# Mutating an antibody Fv against phosphinothricin acetyltransferase

The starting design is an antibody Fv that sits against phosphinothricin acetyltransferase from Alkalihalobacillus, mainly through its heavy-chain loops.

Target: MMYNIRQMIRSDWNEVKEIYRLGIETGNATFEKEVPSYESFVSNAVLECTLVATDEAGIQGWCKLNKSSNRYVYRGLGEVSTYVHPREKGKGLGDLLVHTLTQTSEENGFWTLSAGIFPENVASIKLHSKHGFEEVGVRKRVGQMQNGQWRDVILFERRSGRVGV

Starting design: VH: EVQLVQSGAEVKKPGSSVKVSCKASGGKSTALTISWVRQAPGQGLEWMGAINIYFEVTNYAQKFQGRVTITADESTSTAYMELSSLRSEDTAVYYCARRMGSTYALAYWGQGTLVTVSS VL: NFMLTQPHSVSESPGKTVTISCTRSSGSIGDSAVQWYQQRPGSAPTTVIYENNKRPSGVPDRFSGSIDSSSNSASLTISGLKTEDEADYYCQSYDNSLNTFVFGGGTKLTVL

Structure prediction before any mutation:
Amino acid sequence: MMYNIRQMIRSDWNEVKEIYRLGIETGNATFEKEVPSYESFVSNAVLECTLVATDEAGIQGWCKLNKSSNRYVYRGLGEVSTYVHPREKGKGLGDLLVHTLTQTSEENGFWTLSAGIFPENVASIKLHSKHGFEEVGVRKRVGQMQNGQWRDVILFERRSGRVGV
Amino acid sequence: EVQLVQSGAEVKKPGSSVKVSCKASGGKSTALTISWVRQAPGQGLEWMGAINIYFEVTNYAQKFQGRVTITADESTSTAYMELSSLRSEDTAVYYCARRMGSTYALAYWGQGTLVTVSS
Amino acid sequence: NFMLTQPHSVSESPGKTVTISCTRSSGSIGDSAVQWYQQRPGSAPTTVIYENNKRPSGVPDRFSGSIDSSSNSASLTISGLKTEDEADYYCQSYDNSLNTFVFGGGTKLTVL
Repeated sequence: MMYNIRQMIRSDWNEVKEIYRLGIETGNATFEKEVPSYESFVSNAVLECTLVATDEAGIQGWCKLNKSSNRYVYRGLGEVSTYVHPREKGKGLGDLLVHTLTQTSEENGFWTLSAGIFPENVASIKLHSKHGFEEVGVRKRVGQMQNGQWRDVILFERRSGRVGV
Repeated sequence: EVQLVQSGAEVKKPGSSVKVSCKASGGKSTALTISWVRQAPGQGLEWMGAINIYFEVTNYAQKFQGRVTITADESTSTAYMELSSLRSEDTAVYYCARRMGSTYALAYWGQGTLVTVSS
Repeated sequence: NFMLTQPHSVSESPGKTVTISCTRSSGSIGDSAVQWYQQRPGSAPTTVIYENNKRPSGVPDRFSGSIDSSSNSASLTISGLKTEDEADYYCQSYDNSLNTFVFGGGTKLTVL
């Protein structure tokens, strides 16, 4: 299967939203209980680093870099979100998205990427580790799911060797 | 090379509206944001607002909120600025401008569009 | 929301050094990068300094920029003044809370 990675546009939102919803339903991708509005989704986004993966059937995955802080000193720090449609699992789309996002982030001046990953999400841990993210610590019981369950989050970071050196 | 080409000069009566276009071409753009900046005769630069053409995300300076509408046509890489309820003090050169890379430097400017509001 | 204040005009002789100030009214000058633009009559502005102290390609090294947290200001310094440096100069910063661009009022530089 050949995928094309491109920048997201507004007309992609309905397909992006559906993939996001499916990710929320897993219970292992995010603390979010429902998909945000388009306005909320873009409000903290690094728009240049908001990408979709397409094939003949449409959008099959997306990734987004979120602004970590409004402080100028942290302008090169971004938080990664990556979502793949369940029907496209195991086809290397996650690798393509993380790889492309990493390169795009460096082109846009980002020197550190972070990801917060549930310990139970072994696939995401392996994916990010493969792409140079390193575990910096475990945030124990840092968030509470809608059902009341407390969750640990592993904090991963990737420091660019090209930007800010 | 990045280029911004604006529509031609306009003469308008008070109370009317004006719509200025800005076509972007050249360069690499992963997210194209166009700012609008005006300059009245003998005065300084005044930022009016901006749009990201692909996401259709707008932001306006408070002074112009309610009078300015910034829109885009993604298929032609063109942004539009419409200013309504024109007054004589709206006589100015209207520029579109684009950031250099990820910086907040407006490094690419259109040629400017003179809008004259006279009775 | 903050303002950037510049002197209305400055003048200096060829060969000398001039400094144009840009004072931020609230918050810290270091909260956002400061840019400097040169504008000659009838022309669009051009960038001479970005990100506080960086020069775009083609801008002479006699143009320099700095920030000073104690006075909450930025400065554009032009050494070895030439007659072609006579122009209007604007500082600009970004308000991260409002997502807006903020320009200073401009400074007319005269080279006598």

HC and LC mark the binder's heavy and light chains, each numbered sequentially. In CDR-H2, HC Asn52 and HC Tyr54 through Val57 cover target residues Gln7 to Arg10, Tyr38, Val42, Leu47 and Thr50. CDR-H3 reaches target Glu48 and Asn108, while the light chain meets target Asn70 and Tyr72. All structures are modelled, and every outcome is a prediction drawn from them, not a measurement.

Each step mutates the reference, meaning the best design so far.

## Step 1: HC S102Y

HC Ser102, in CDR-H3, rests against target Asn108 and hydrogen-bonds to its backbone. S102Y is likely an improvement, and it joins the reference. The tyrosine gives up the hydrogen bond but lies across both Asn108 and Gly109, so the extra surface it covers probably outweighs the loss.

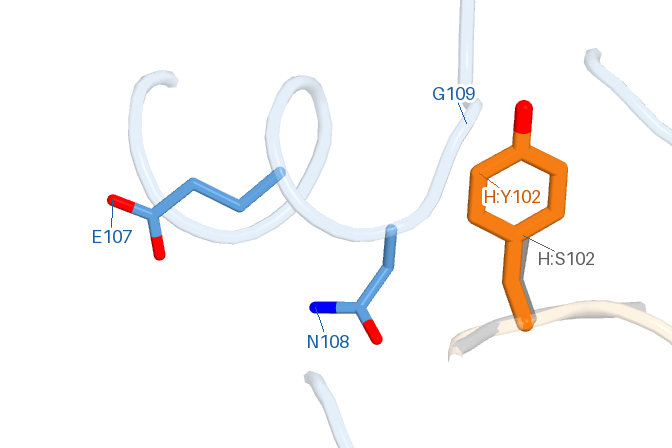
HC S102Y, with the old side chain in gray, the new one in orange and target Glu107, Asn108 and Gly109 in blue. Here and below, any dashes link polar atoms that lie close in one sampled model; the text counts only contacts that most of the models share.

## Step 2: HC F55I

HC Phe55 nestles among target Gln7, Met8, Leu47 and Thr50, and its backbone hydrogen-bonds to target Tyr38. Introducing F55I is predicted to lower affinity sharply. The variant has no reliable pose. Although isoleucine is also hydrophobic, its short, branched shape may fit poorly where a flat ring lies.

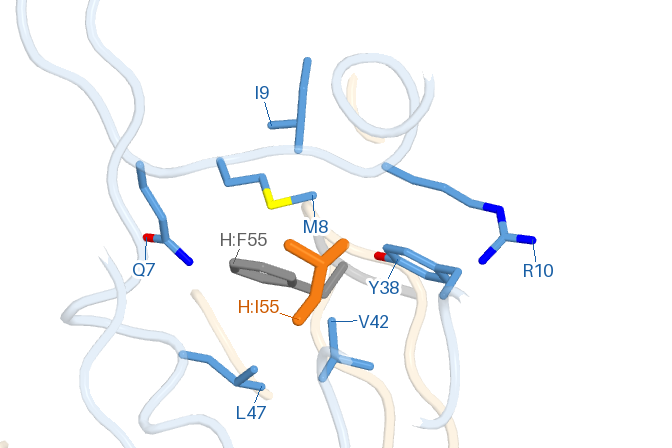
HC F55I among target Gln7, Met8, Tyr38, Val42 and Leu47.

## Step 3: HC Y104D

HC Tyr104, in CDR-H3, has no consistent contact with the target. Following Y104D, the target is expected to be bound far more weakly than by the reference. The model cannot place the variant with confidence, and direct contacts do not explain why. The tyrosine may support the loop's shape.

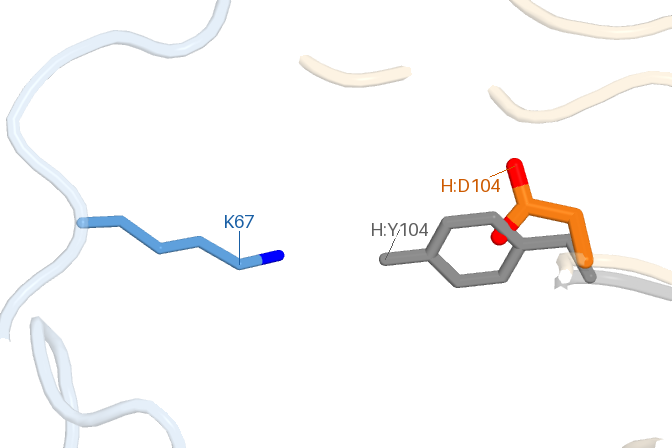
HC Y104D overlaid on the reference pose, near target Lys67.

## Step 4: HC T30V and HC Y102L

HC Thr30, in CDR-H1, grazes target Gln7, while HC Tyr102 covers target Asn108 and Gly109. Should T30V and Y102L be made, recognition is predicted to deteriorate severely. No dependable pose emerges. Losing either the threonine hydroxyl or the aromatic ring could be responsible.

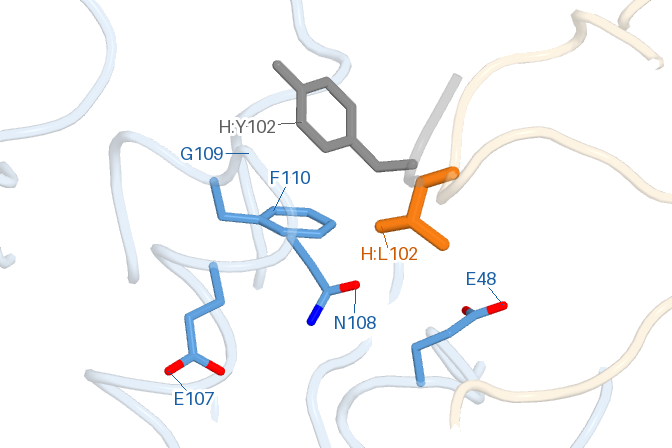
HC Y102L near target Glu48, Asn108, Gly109 and Phe110.

## Step 5: HC F55Q and HC V57W

HC Phe55 fills the patch around target Met8 and Leu47, and HC Val57 touches target Val42. Combining F55Q with V57W is likely a major setback. The placement of the Fv becomes uncertain. Glutamine may cover the patch poorly, tryptophan may crowd its edge, or both.

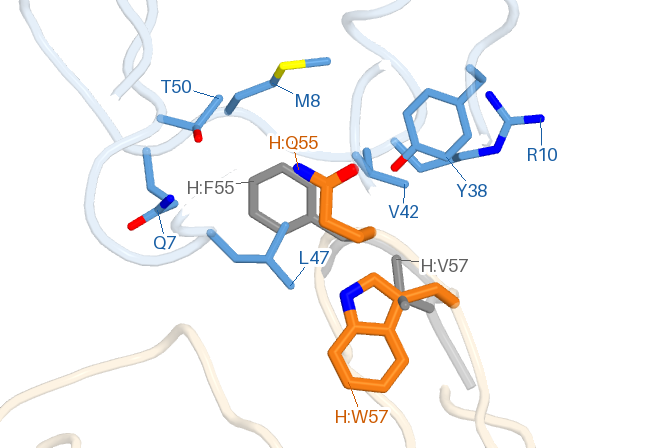
HC F55Q and V57W overlaid on the reference pose, with target Met8, Tyr38, Val42 and Leu47.

## Step 6: HC Y102D and LC A33L

HC Tyr102 lies on target Asn108 and Gly109, and LC Ala33, in CDR-L1, on target Tyr72. Introducing Y102D and A33L greatly lowers the computed affinity, leaving no trustworthy pose. Aspartate may be repelled by nearby target Glu107, and leucine may be too bulky, but the two effects cannot be separated.

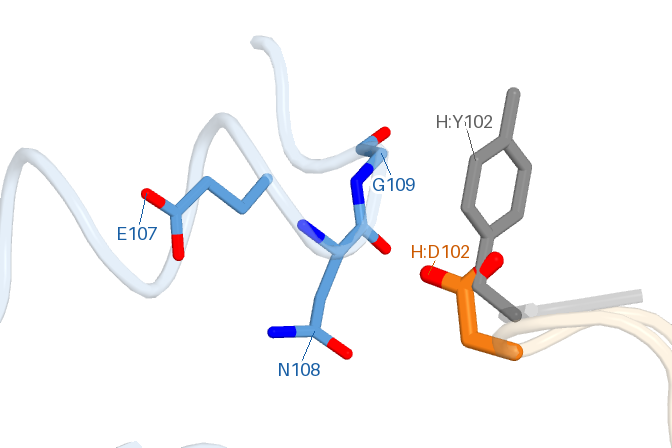
HC Y102D overlaid on the reference pose, beside target Glu107, Asn108 and Gly109.

## Step 7: HC Y102N

Here HC Tyr102, against target Asn108 and Gly109, changes alone. Following Y102N, predicted binding is far weaker than the reference's. The complex is not modelled confidently. Since serine also trails tyrosine, small polar side chains seem to cover too little of this surface.

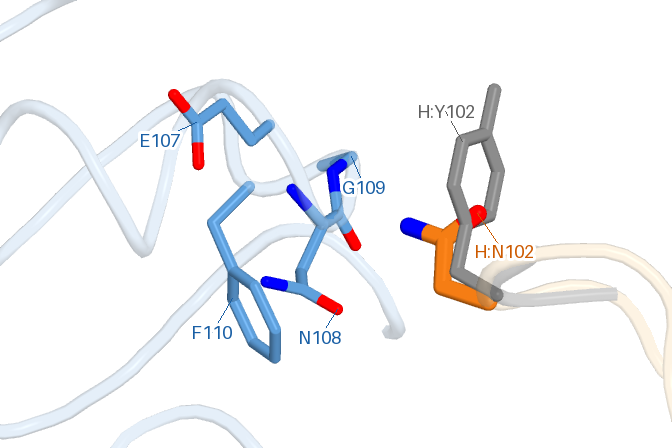
HC Y102N overlaid on the reference pose, along target Glu107 to Phe110.

## Step 8: HC T30I and LC S32L

HC Thr30 brushes target Gln7, and LC Ser32 just reaches target Tyr72. Should T30I and S32L be made, recognition is expected to deteriorate badly. The variant finds no convincing pose. These rim sites may lack room for larger hydrophobic groups, though either mutation could account for the loss.

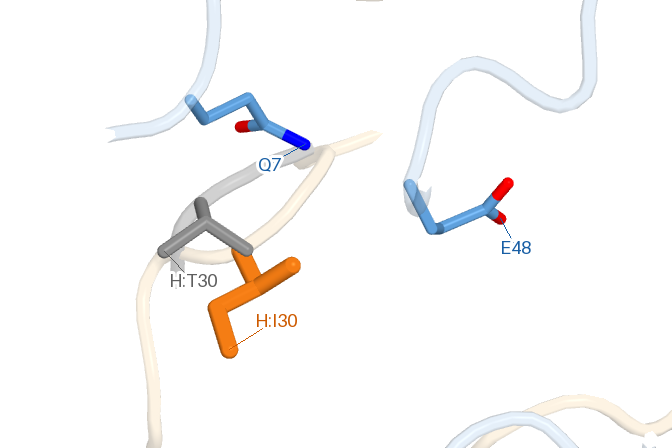
HC T30I near target Gln7 and Glu48.

## Step 9: HC Y54W

HC Tyr54 leans on target Ile9 and shares a backbone-to-backbone hydrogen bond with target Arg10. Y54W is likely a large setback. No reliable pose shows the new contacts, but the bigger ring may keep the two backbones apart.

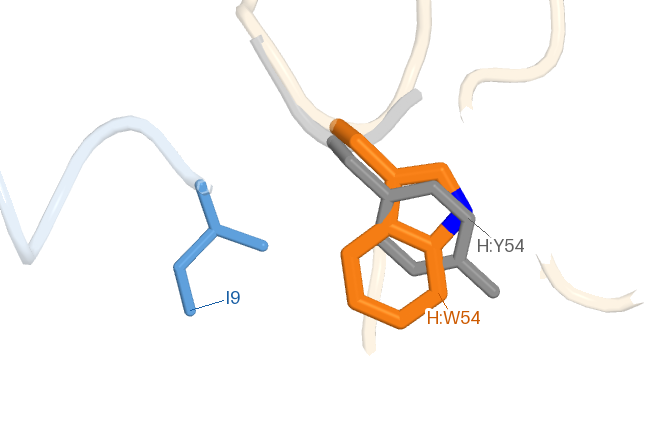
HC Y54W beside target Ile9.

## Step 10: HC Y54G

This mutation removes the HC Tyr54 side chain that rests on target Ile9. Introducing Y54G raises predicted affinity substantially, and it is carried forward. The backbone bond to target Arg10 survives, framework residue HC Glu74 now touches Ile9, and HC Phe55 loses contact with target Gln7. Glycine's small size or backbone freedom probably lets the loop settle more comfortably, which suggests that a side chain can touch the target without helping.

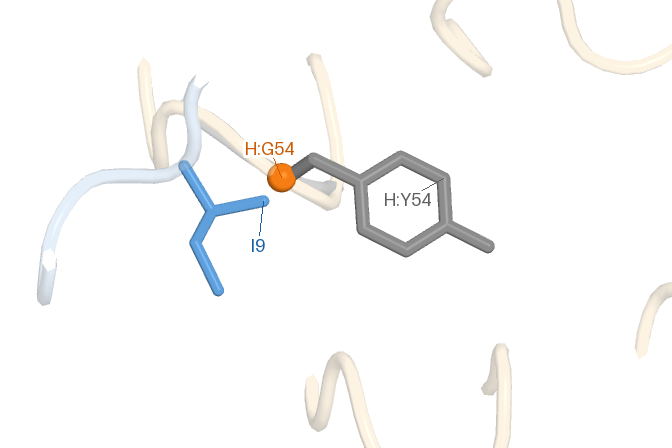
HC Y54G beside target Ile9.

## Step 11: HC R99K and LC G30D

HC Arg99, in CDR-H3, forms a salt bridge with target Glu48, and LC Gly30 skims target Tyr72. Following R99K and G30D, the target is predicted to be bound better than by the reference, so both are kept. Lysine preserves the salt bridge, and the aspartate still hardly meets Tyr72. HC Tyr102 leaves target Gly109 and gains Val46, Glu48 and Phe110. That repacking may explain the gain, but neither mutation can be credited alone.

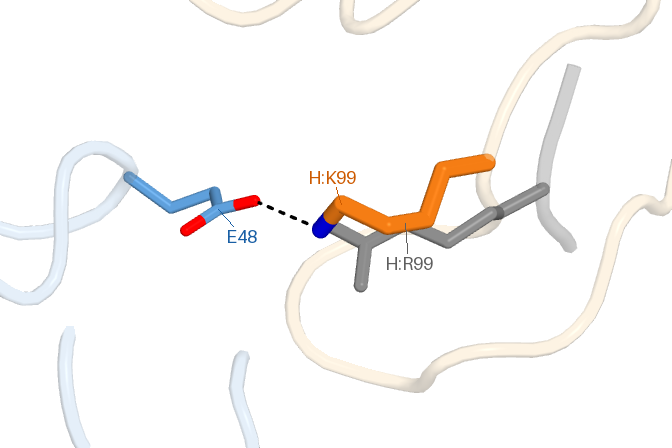
HC R99K beside target Glu48.

## Step 12: HC E56D

HC Glu56, in CDR-H2, lies against target Arg10. E56D is likely a wash, and the reference keeps glutamate. Aspartate holds the same contact and charge, so the difference in length seems unimportant.

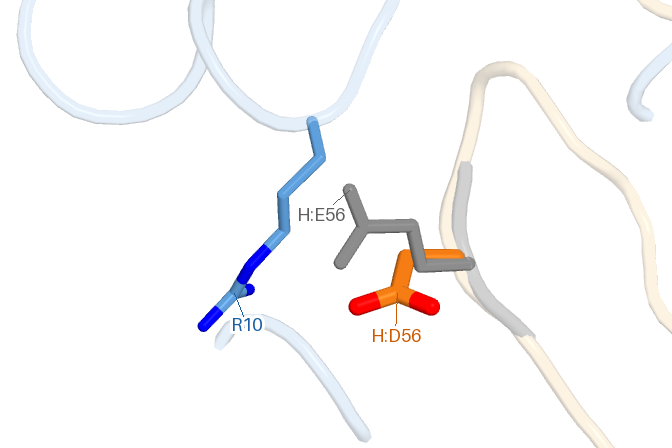
HC E56D beside target Arg10.

## Step 13: HC G54I and HC Y102F

HC Gly54 bonds to the backbone of target Arg10, while HC Tyr102 contacts target Val46, Glu48, Lys67, Asn108 and Phe110. Introducing G54I and Y102F lowers modelled affinity steeply, and the pose becomes unreliable. Renewed bulk at position 54 would fit the earlier steps, but the missing tyrosine hydroxyl may also matter.

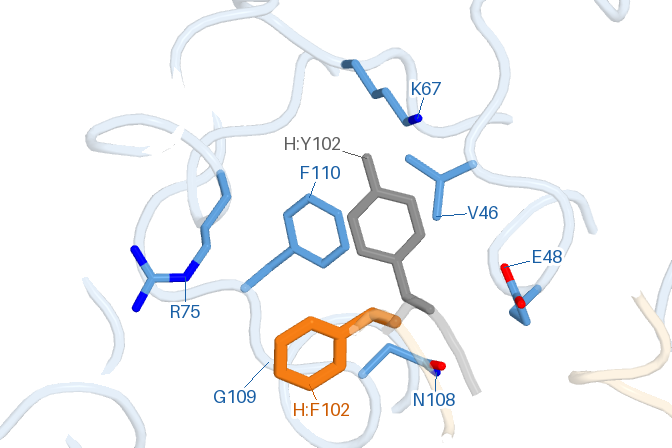
HC Y102F among target Val46, Glu48, Lys67, Asn108 and Phe110.

## Step 14: LC A33G

LC Ala33 sits against target Tyr72. Should A33G be made, recognition is predicted to stay about the same, so alanine remains. Glycine only grazes Tyr72, and a hydrogen bond from LC Glu51 to that residue disappears. These contacts apparently contribute little.

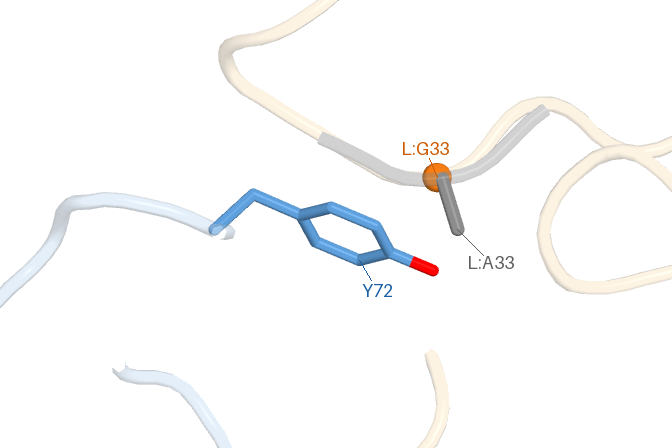
LC A33G beside target Tyr72.

## Step 15: HC G101K

HC Gly101, in CDR-H3, lightly touches target Glu48 and Asn108. G101K is likely a severe setback. The lysine scarcely reaches target Glu107, while HC Tyr102 loses target Val46, Glu48 and Phe110 and returns to Gly109. The long side chain probably dislodges its neighbour without gaining a salt bridge in return.

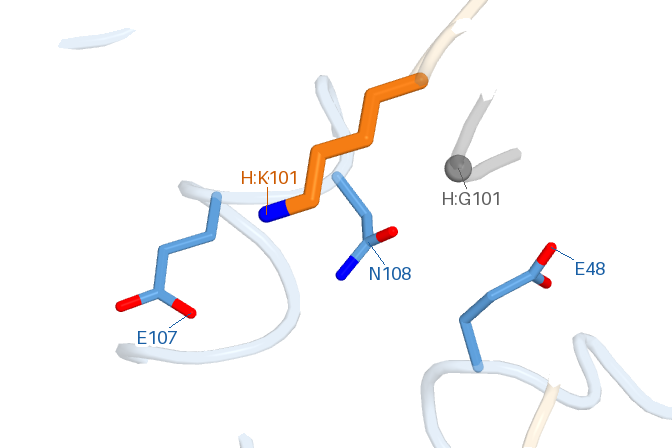
HC G101K near target Glu48, Glu107 and Asn108.

## Step 16: HC F55Q

HC Phe55 now contacts target Met8, Val42, Leu47 and Thr50, with its backbone bonded to Tyr38. Following F55Q, the target is expected to be bound less well than by the reference. Glutamine keeps the Tyr38 bond and Leu47 contact and adds hydrogen bonds to the backbones of Met8 and Leu47, while HC Ala31 gains packing against target Gln7. These additions apparently cannot repay the ring's lost contact with Val42 and Thr50.

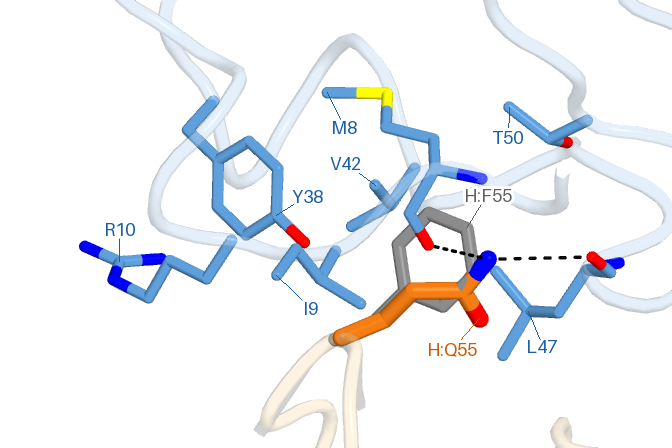
HC F55Q among target Met8, Tyr38, Val42, Leu47 and Thr50.

## The design with HC Y54G, R99K, S102Y and LC G30D

The best design is the reference from step 11, which is predicted to bind far better than the start and has a confidently modelled interface.

Final design: VH: EVQLVQSGAEVKKPGSSVKVSCKASGGKSTALTISWVRQAPGQGLEWMGAINIGFEVTNYAQKFQGRVTITADESTSTAYMELSSLRSEDTAVYYCARKMGYTYALAYWGQGTLVTVSS VL: NFMLTQPHSVSESPGKTVTISCTRSSGSIDDSAVQWYQQRPGSAPTTVIYENNKRPSGVPDRFSGSIDSSSNSASLTISGLKTEDEADYYCQSYDNSLNTFVFGGGTKLTVL

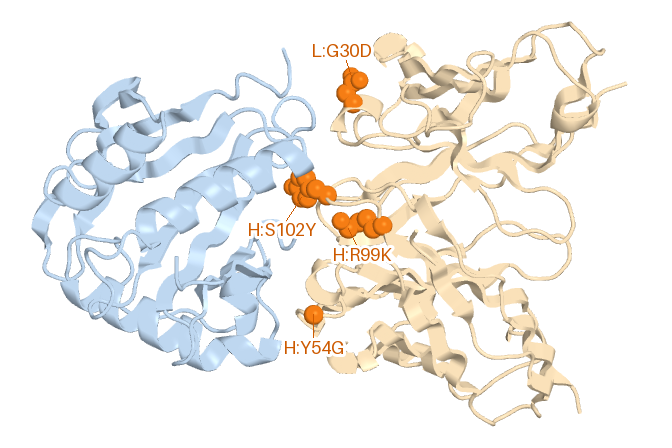
The whole final complex, with the target in pale blue, the binder in pale orange and the side chains that differ from the start as orange spheres.

## What this target wants from a binder

The predictions favor two aromatic anchors: HC Phe55 against target Met8, Val42, Leu47 and Thr50, and HC Tyr102 against target Val46, Glu48, Lys67, Asn108 and Phe110. Each does best with a glycine just before it, at HC 54 and HC 101. Backbone hydrogen bonds tie CDR-H2 to target Arg10 and Tyr38, and a positive side chain at HC 99, lysine in the best design, pairs with target Glu48. There is more latitude at HC 56, which accepts either acidic residue, and at LC 33, which accepts alanine or glycine.

The predictions disfavor bulk at HC 54, lysine at HC 101, isoleucine or glutamine at HC 55, small polar residues at HC 102 and aspartate in place of HC Tyr104. Hydrophobic replacements at HC 30, HC 57, LC 32 and LC 33 fare badly too, but appear only in pairs of mutations, so the case against each is less certain.